The target was a CdiI immunity protein domain-containing protein from Pseudomonadota.

Target sequence: MSEILEYFFDAYFHQDWREDYASSFKAVEDFAKFESIESKAKLVGALNDLLKKEDLPQNTINKLGGNFKPESEGMEVREWIIRVLEILCR

Starting minibinder sequence: PSPEARERQEELMERLKELHQRLPALLAKADRREREDAKEYIRELLREITEAADILDEEPTEEDLDAVEEAADDIEEAVEELEEELA

Predicted structure:
């Protein structure tokens, strides 16, 4: 398991994260604004590695420690990851 | 703006980013320990960092830079205290 993925989901998608962010993408935007260039690059790499997998169950984020299911925002997990990458690479 | 003012602005922004990076993990830790008082305090610090960073993005005056520096000093002290308490 990637260390950066574990950090990202633990810190930004903790049990009460919805009190902090109106949507998952607001959490990603906050990460992109304030986390180091190194951490952002590591997260981009780890997310691209996830996209290489043949199968990504909808509980993938939960298995990584995040309290978020992409279907709660109307998305498949792959679609969510692609949109996160778009934010991080902007 | 003068080279000195731009350098100070960049240093303060970098300082705010460093302080912000130390808080999300602390918030998650406070959440796991069911420390509601600590969670609310950390959220306040995160809001203060965001507000200070917004000031720096809007062509800050010298007075603005002084205010942001004072806020960063106070936030850093609070972060160090939280790190010790939640160690």
């Amino acid at each position: 398991m990637s260390e950066i993925l574990e950090y990202f989901f633990d810190a930004y998608f903790h049990q009460d994260w919805r009190e902090d962010y109106a949507s998952s993408f607001k959490a990603v935007e906050d990460f992109a604004k304030f986390e180091s260039i190194e951490s952002k690059a590591k997260l981009v790499g780890a997310l691209n590695d996830l996209l290489k997998k043949e199968d990504l169950p909808q509980n993938t984020i939960n298995k990584l420690g995040g309290n978020f299911k992409p279907e709660s925002e109307g998305m498949e997990v792959r679609e969510w990851i692609i949109r996160v990458l778009e934010i991080l690479c902007r | 703006p003068s080279p000195e003012a731009r350098e100070r602005q960049e240093e303060l922004m970098e300082r705010l980013k460093e302080l912000h990076q130390r808080l999300p993990a602390l918030l998650a830790k406070a959440d796991r320990r069911e420390r509601e008082d600590a969670k609310e305090y950390i959220r306040e610090l995160l809001r203060e960092i965001t507000e200070a960073a917004d000031i720096l993005d809007e062509e800050p005056t010298e007075e603005d830079l002084d205010a942001v520096e004072e806020a960063a000093d106070d936030i850093e002290e609070a972060v160090e205290e939280l790190e010790e308490e939640l160690a």

All structures and binding outcomes were computed predictions, not measurements.

The first variant changed binder Glu7, a helix 1 residue with no stable target contact, to Arg. Grafting this onto the starting design left its predicted grip unchanged. Arg7 made no lasting contact either, which probably explained the indifference to charge. The starting design remained the incumbent.

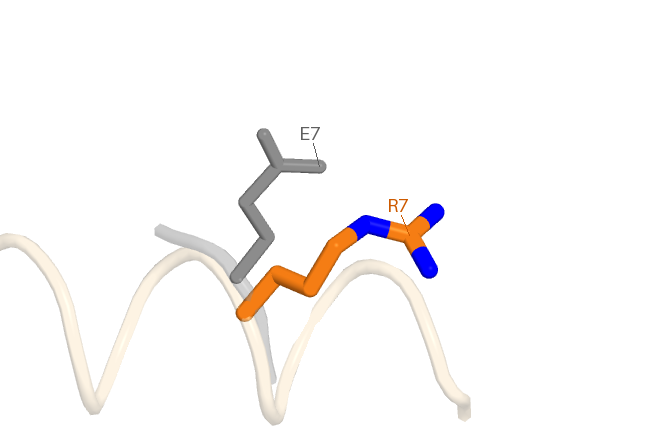
Glu7 to Arg, with the old side chain gray and the new one orange; target residues, otherwise blue, were too distant to draw. Dashes in these pictures mark polar contacts in a single prediction; the discussion ignores those that don't recur across predictions.

The next variant combined Lys17 to Gln and Asp31 to Glu in helix 1 with Lys39 to Tyr in helix 2. Lys17 had rested on target Phe34, Asp31 had hydrogen-bonded to the backbone of target Gln15 beside the like-charged Asp16, and Lys39 had formed a salt bridge with that aspartate. In short, binding was predicted to be far better, and this variant became the incumbent. Gln17 kept the Phe34 contact and hydrogen-bonded to the backbone of target Lys33. Glu31 kept the backbone bond without crowding Asp16, while Tyr39 hydrogen-bonded to target His14 and Asp16 and lay against Gln15 and Asp16. Added hydrogen bonds and reduced repulsion plausibly helped, although the changes could not be credited separately.

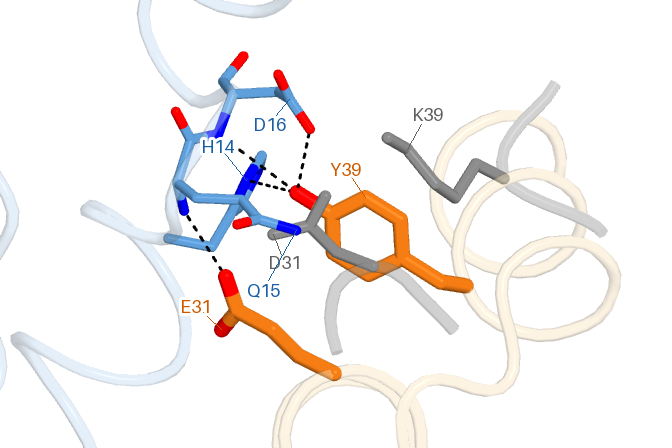
Asp31 to Glu and Lys39 to Tyr, with target His14, Gln15 and Asp16.

Binder His20 in helix 1, which touched target Tyr12 and Phe34 and hydrogen-bonded to Asp30, was changed to Phe. The modelled complex bound far less tightly than the incumbent. Phe20 retained the aromatic contacts but could not bond to Asp30, and binder Ile49 lost contact with Phe34. The site apparently needed a polar group as well as a ring.

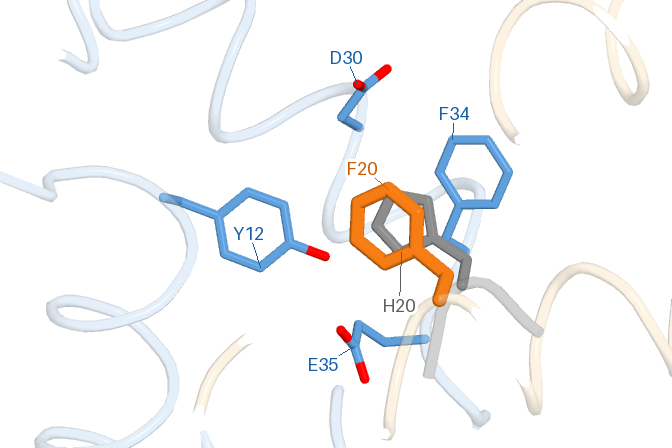
His20 to Phe, with target Tyr12, Asp30, Phe34 and Glu35.

Gln17 to Arg, Arg43 to His and Asp54 to Asn were tested together. Gln17 had contacted target Lys33 and Phe34. In helix 2, Arg43 had touched target His14 and Asp16 and formed salt bridges with Glu19 and Asp20, while Asp54 had paired with target Lys33. The combination was annotated as strongly reducing predicted affinity. No reliable binding arrangement emerged, so the loss of charge pairing was only a possible cause.

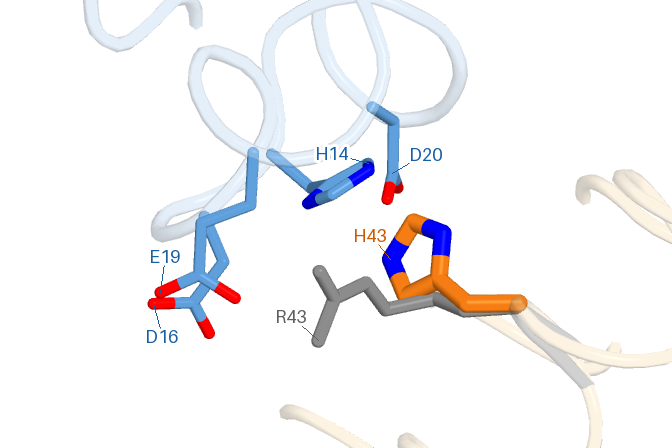
Arg43 to His, overlaid on the incumbent's pose, with target His14, Asp16, Glu19 and Asp20.

Gln17 to Leu replaced the binder amide that bonded to the target's Lys33 backbone and lay on Phe34. The computed verdict was an impaired binder. Leu17 still touched Phe34 but lacked the hydrogen bond, and binder Gln21 and Pro24 lost contact with target Glu35 and Ala11, respectively. The branched side chain may have altered how helix 1 was seated.

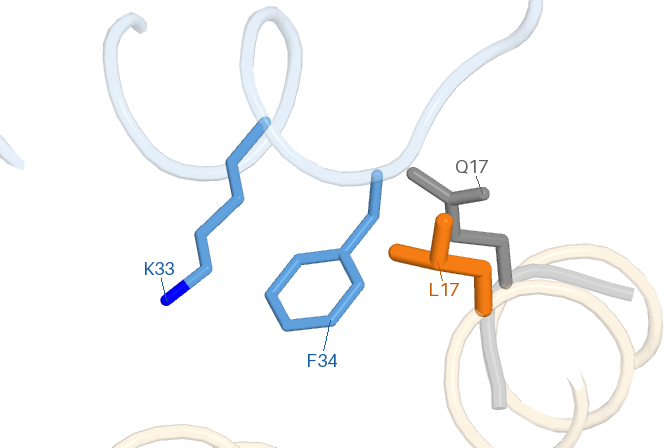
Gln17 to Leu, with target Lys33 and Phe34.

Another variant carried His20 to Asn, Arg47 to Lys and Asp57 to Gln. His20 had engaged target Tyr12, Asp30 and Phe34. In helix 2, Arg47 had no consistent partner and Asp57 formed a salt bridge with target Lys33. Introducing these changes greatly loosened the incumbent's predicted grip. The binder could not be placed with confidence, and the effect of losing the histidine ring could not be separated from the other changes.

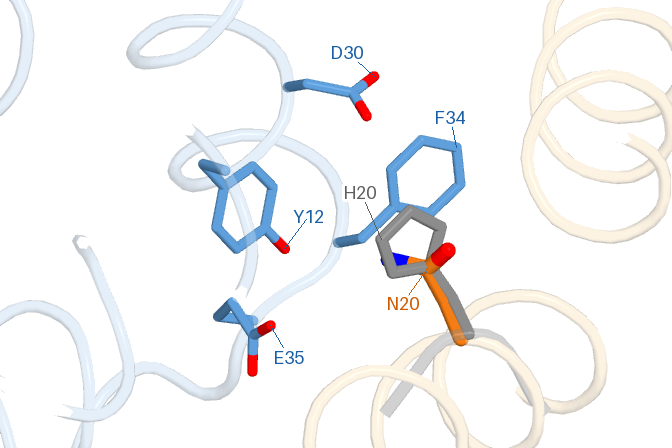
His20 to Asn, overlaid on the incumbent's pose, with target Tyr12, Asp30, Phe34 and Glu35.

Pro24 to Leu, Glu31 to Met and Tyr39 to Phe were then combined. Pro24 in helix 1 had sat against target Tyr7 and Ala11, Glu31 had bonded to the target's Gln15 backbone, and Tyr39 to target His14 and Asp16. Put briefly, far worse binding was expected. The modelled placement was too uncertain to assign contacts. Removing the carboxylate and hydroxyl may have cost hydrogen bonds, but Leu24 could also have contributed.

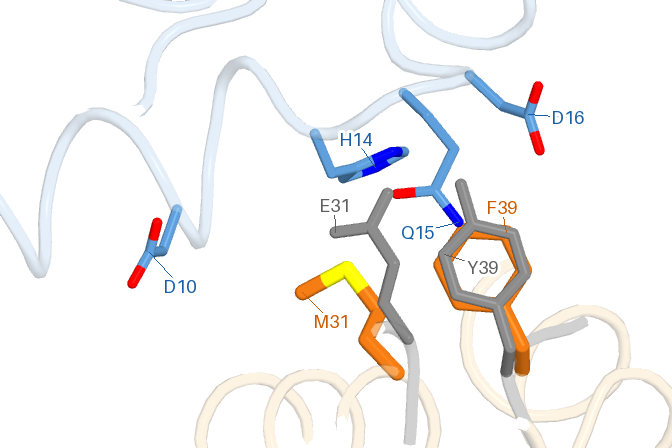
Tyr39 to Phe and Glu31 to Met, with target Asp10, His14, Gln15 and Asp16.

Arg43 to Thr shortened the binder side chain that lay on target His14 and Asp16 and paired with Glu19 and Asp20. This complex was predicted to hold together far less tightly than the incumbent's. No dependable pose was found. Threonine presumably lacked both the reach and the positive charge that suited this acidic patch.

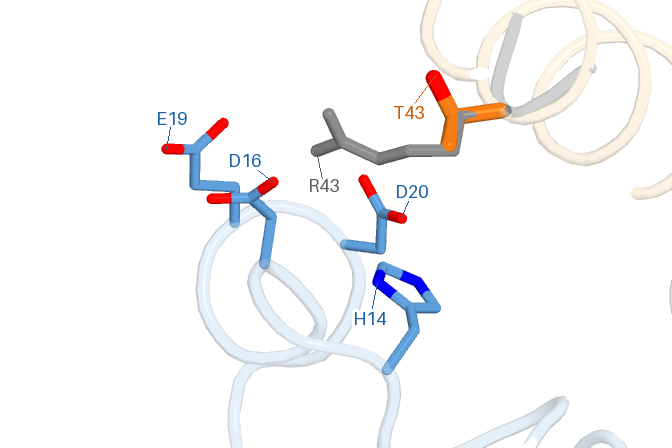
Arg43 to Thr, overlaid on the incumbent's pose, with target His14, Asp16, Glu19 and Asp20.

Binder Pro24, in contact with target Tyr7 and Ala11, was changed to Asp. The prediction classed this as strongly affinity-reducing. Asp24 gained hydrogen bonds to target Tyr7 and Tyr12, but its charge lay near target Glu35, and binder His20 lost its bond to target Asp30. Repulsion and the cost of partly burying a carboxylate probably outweighed the new bonds.

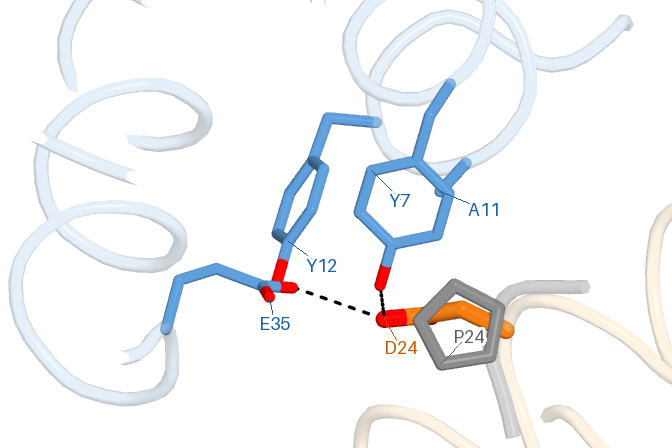
Pro24 to Asp, with target Tyr7, Ala11, Tyr12 and Glu35.

Glu36 to Arg reversed a charge in binder helix 2, at a position with no persistent target contact. The verdict was a predicted improvement, and the variant became the incumbent. Arg36 also lacked a steady partner, so direct contacts did not explain the gain, although binder Glu31 now touched target His14. Removing a negative charge near an acidic target surface may have helped.

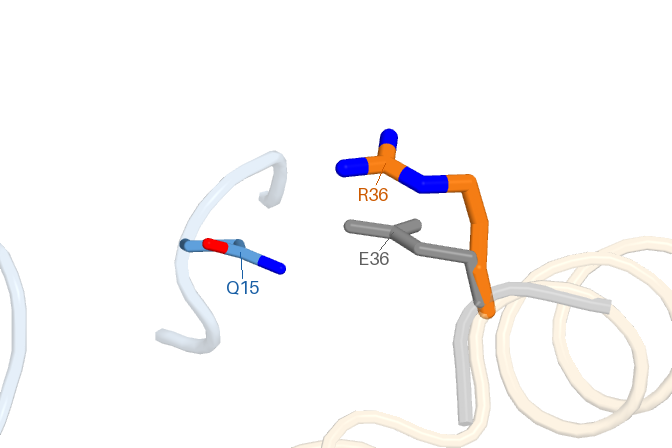
Glu36 to Arg, with target Gln15.

Glu31 to Asp restored the starting residue where the binder touched target His14 and Gln15 and bonded to the Gln15 backbone. Making this change loosened the incumbent's modelled hold. Asp31 hydrogen-bonded to Gln15 but gave up the backbone bond and the packing, and binder Arg43 lost a salt bridge to target Asp16. Glutamate's extra methylene seemed to provide the reach for this loop.

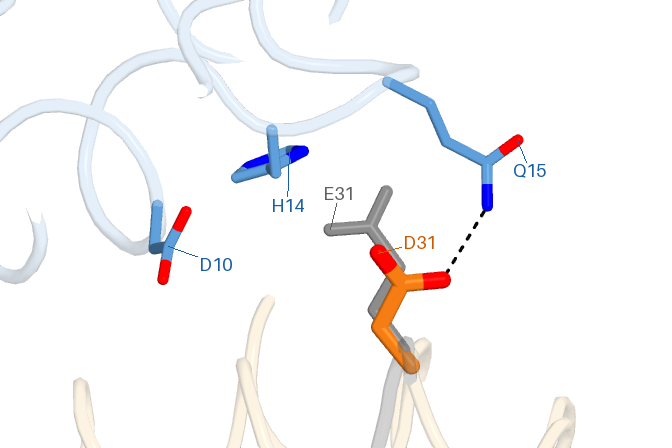
Glu31 to Asp, with target Asp10, His14 and Gln15.

Binder Ala28 in helix 1, which rested on target Asp10, was changed to Ile. In brief, better binding was predicted, and the change was carried forward. Ile28 spread across target Tyr7, Asp10 and Ala11. Binder Arg32 also gained a salt bridge to Asp10, and binder Thr50 a hydrogen bond to target Asp30. The larger nonpolar side chain probably filled space that alanine had left against the target helix.

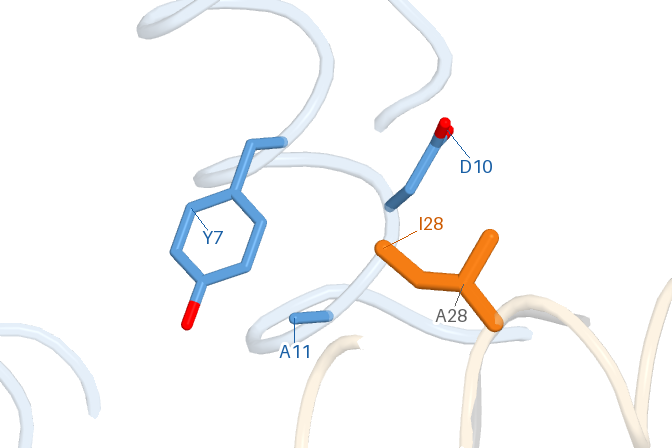
Ala28 to Ile, with target Tyr7, Asp10 and Ala11.

His20 to Phe was retested in this new incumbent, where His20 still touched target Tyr12 and Phe34 and bonded to Asp30. The variant was computed to bind less tightly. Phe20 again kept the ring contacts without the Asp30 bond, and binder Glu31 lost its hydrogen bonds to target Gln15 and its contact with His14. Histidine's polar ring thus appeared preferable in both backgrounds.

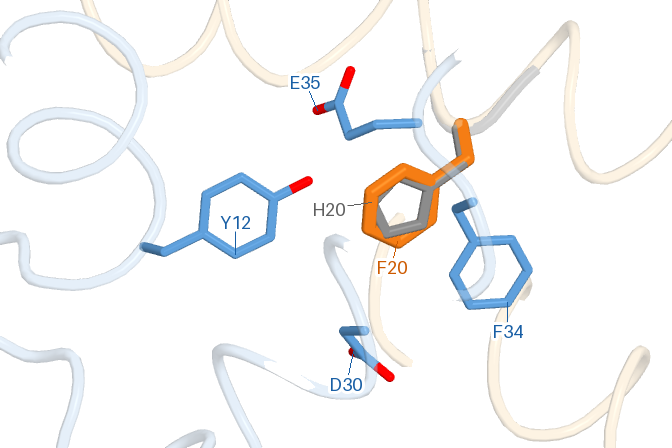
His20 to Phe, with target Tyr12, Asp30, Phe34 and Glu35.

Arg43 to Tyr replaced a binder residue that now touched target His14 and formed salt bridges with Asp16, Glu19 and Asp20. The change was classed as sharply lowering expected affinity. The binder had no well-defined position on the target. A large neutral ring apparently could not substitute for a flexible cation among these carboxylates.

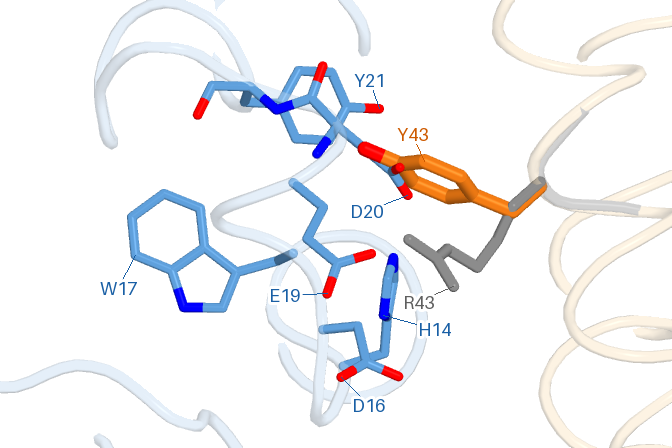
Arg43 to Tyr, overlaid on the incumbent's pose, with target His14, Asp16, Trp17, Glu19, Asp20 and Tyr21.

Binder Gln17, still bonded to the target's Lys33 backbone and lying on Phe34, was changed to Met. The computed verdict was a roughly equivalent binder, and the incumbent was retained. Met17 kept only the Phe34 contact, suggesting that the hydrogen bond was dispensable. Leucine's poorer result may therefore have reflected its shorter, branched shape.

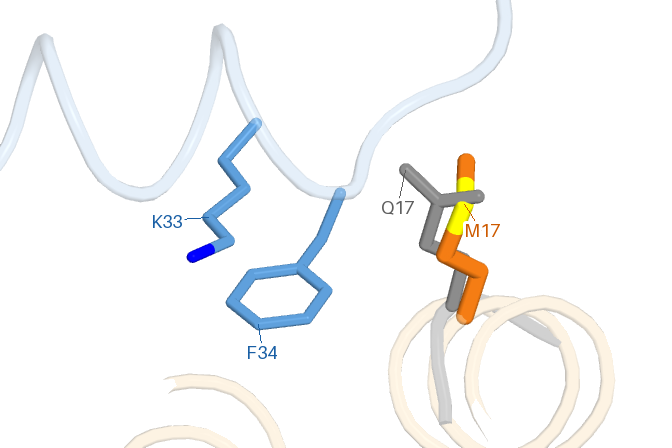
Gln17 to Met, with target Lys33 and Phe34.

Ile28 to Val trimmed the binder side chain that covered target Tyr7, Asp10 and Ala11. Grafting it onto the incumbent left the predicted grip about the same, and Ile28 stayed. Val28 touched Asp10 and Ala11 but not Tyr7, so a smaller branched residue seemed sufficient.

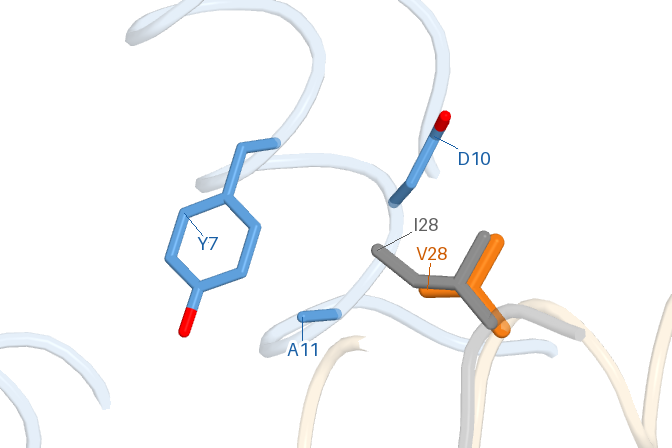
Ile28 to Val, with target Tyr7, Asp10 and Ala11.

Binder Arg36, which by this stage formed a salt bridge with target Asp16, was changed to Ser. In summary, little change in binding was expected, and Arg36 was kept. Ser36 had no stable target contact, and binder Glu31 and Tyr39 lost some contact with the target loop. The earlier gain at this position probably owed more to removing glutamate than to adding arginine.

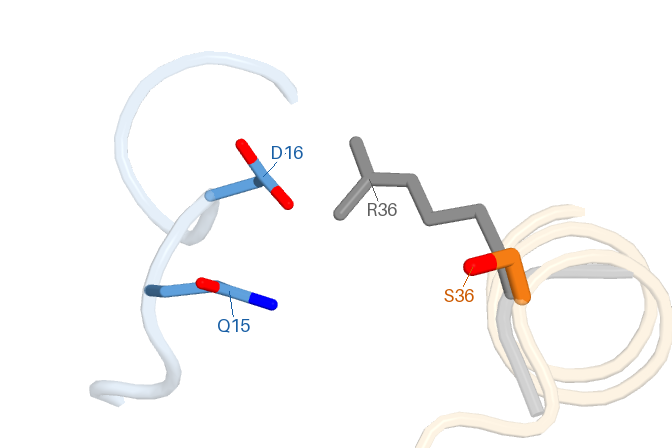
Arg36 to Ser, with target Gln15 and Asp16.

Arg43 to Lys altered the binder residue that lay on target His14 and paired with Asp16, Glu19 and Asp20. The modelled complex was less tightly bound than the incumbent's. Lys43 kept the Glu19 and Asp20 salt bridges but bonded to Asp16 only through its backbone. Binder Tyr39 lost a hydrogen bond to Asp16, and binder Glu40 lay near the like-charged Asp16 and Glu19. Arginine's broad guanidinium group probably spanned the patch better than lysine's amine.

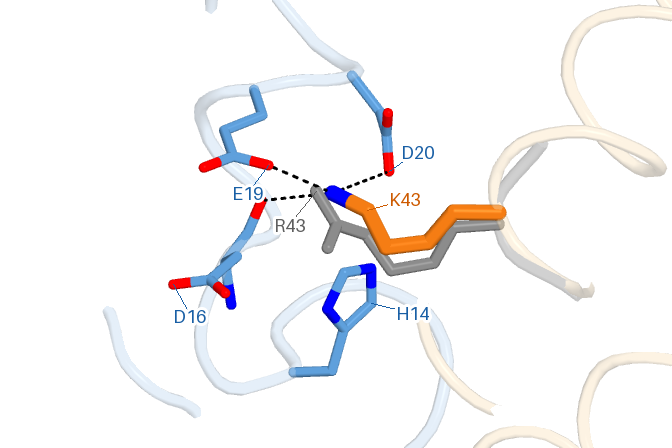
Arg43 to Lys, with target His14, Asp16, Glu19 and Asp20.

The best design carried Lys17 to Gln, Ala28 to Ile, Asp31 to Glu, Glu36 to Arg and Lys39 to Tyr. It had a confidently modelled interface and was predicted to bind far better than the starting design.

Final sequence: PSPEARERQEELMERLQELHQRLPALLIKAERRERRDAYEYIRELLREITEAADILDEEPTEEDLDAVEEAADDIEEAVEELEEELA

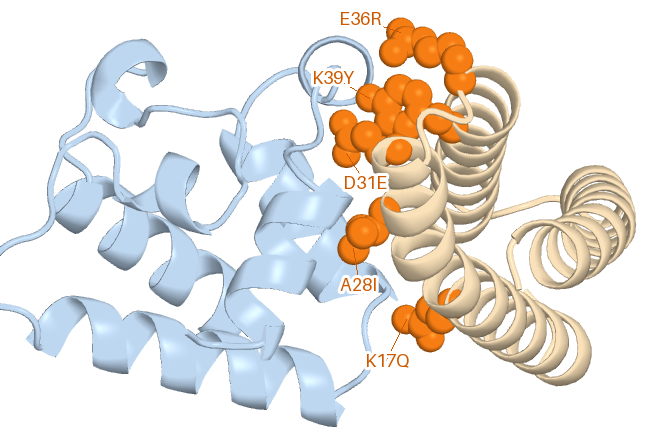
The final complex, with the target pale blue, the binder pale orange and side chains differing from the start as orange spheres.

Overall, the predictions favored Arg at binder position 43, facing target Asp16, Glu19 and Asp20, and His at position 20, combining aromatic packing with a bond to target Asp30. Along the target's His14 to Asp16 loop, they favored Glu over Asp at binder position 31, alongside a hydrogen-bonding Tyr39 that was never tested alone. Binder position 28 suited a branched nonpolar residue, Ile or Val, and position 17 a flexible Gln or Met against target Phe34. The predictions disfavored acidic residues at binder positions 24 and 36, Leu at 17, Phe at 20 and every tested replacement of Arg43, especially the uncharged ones.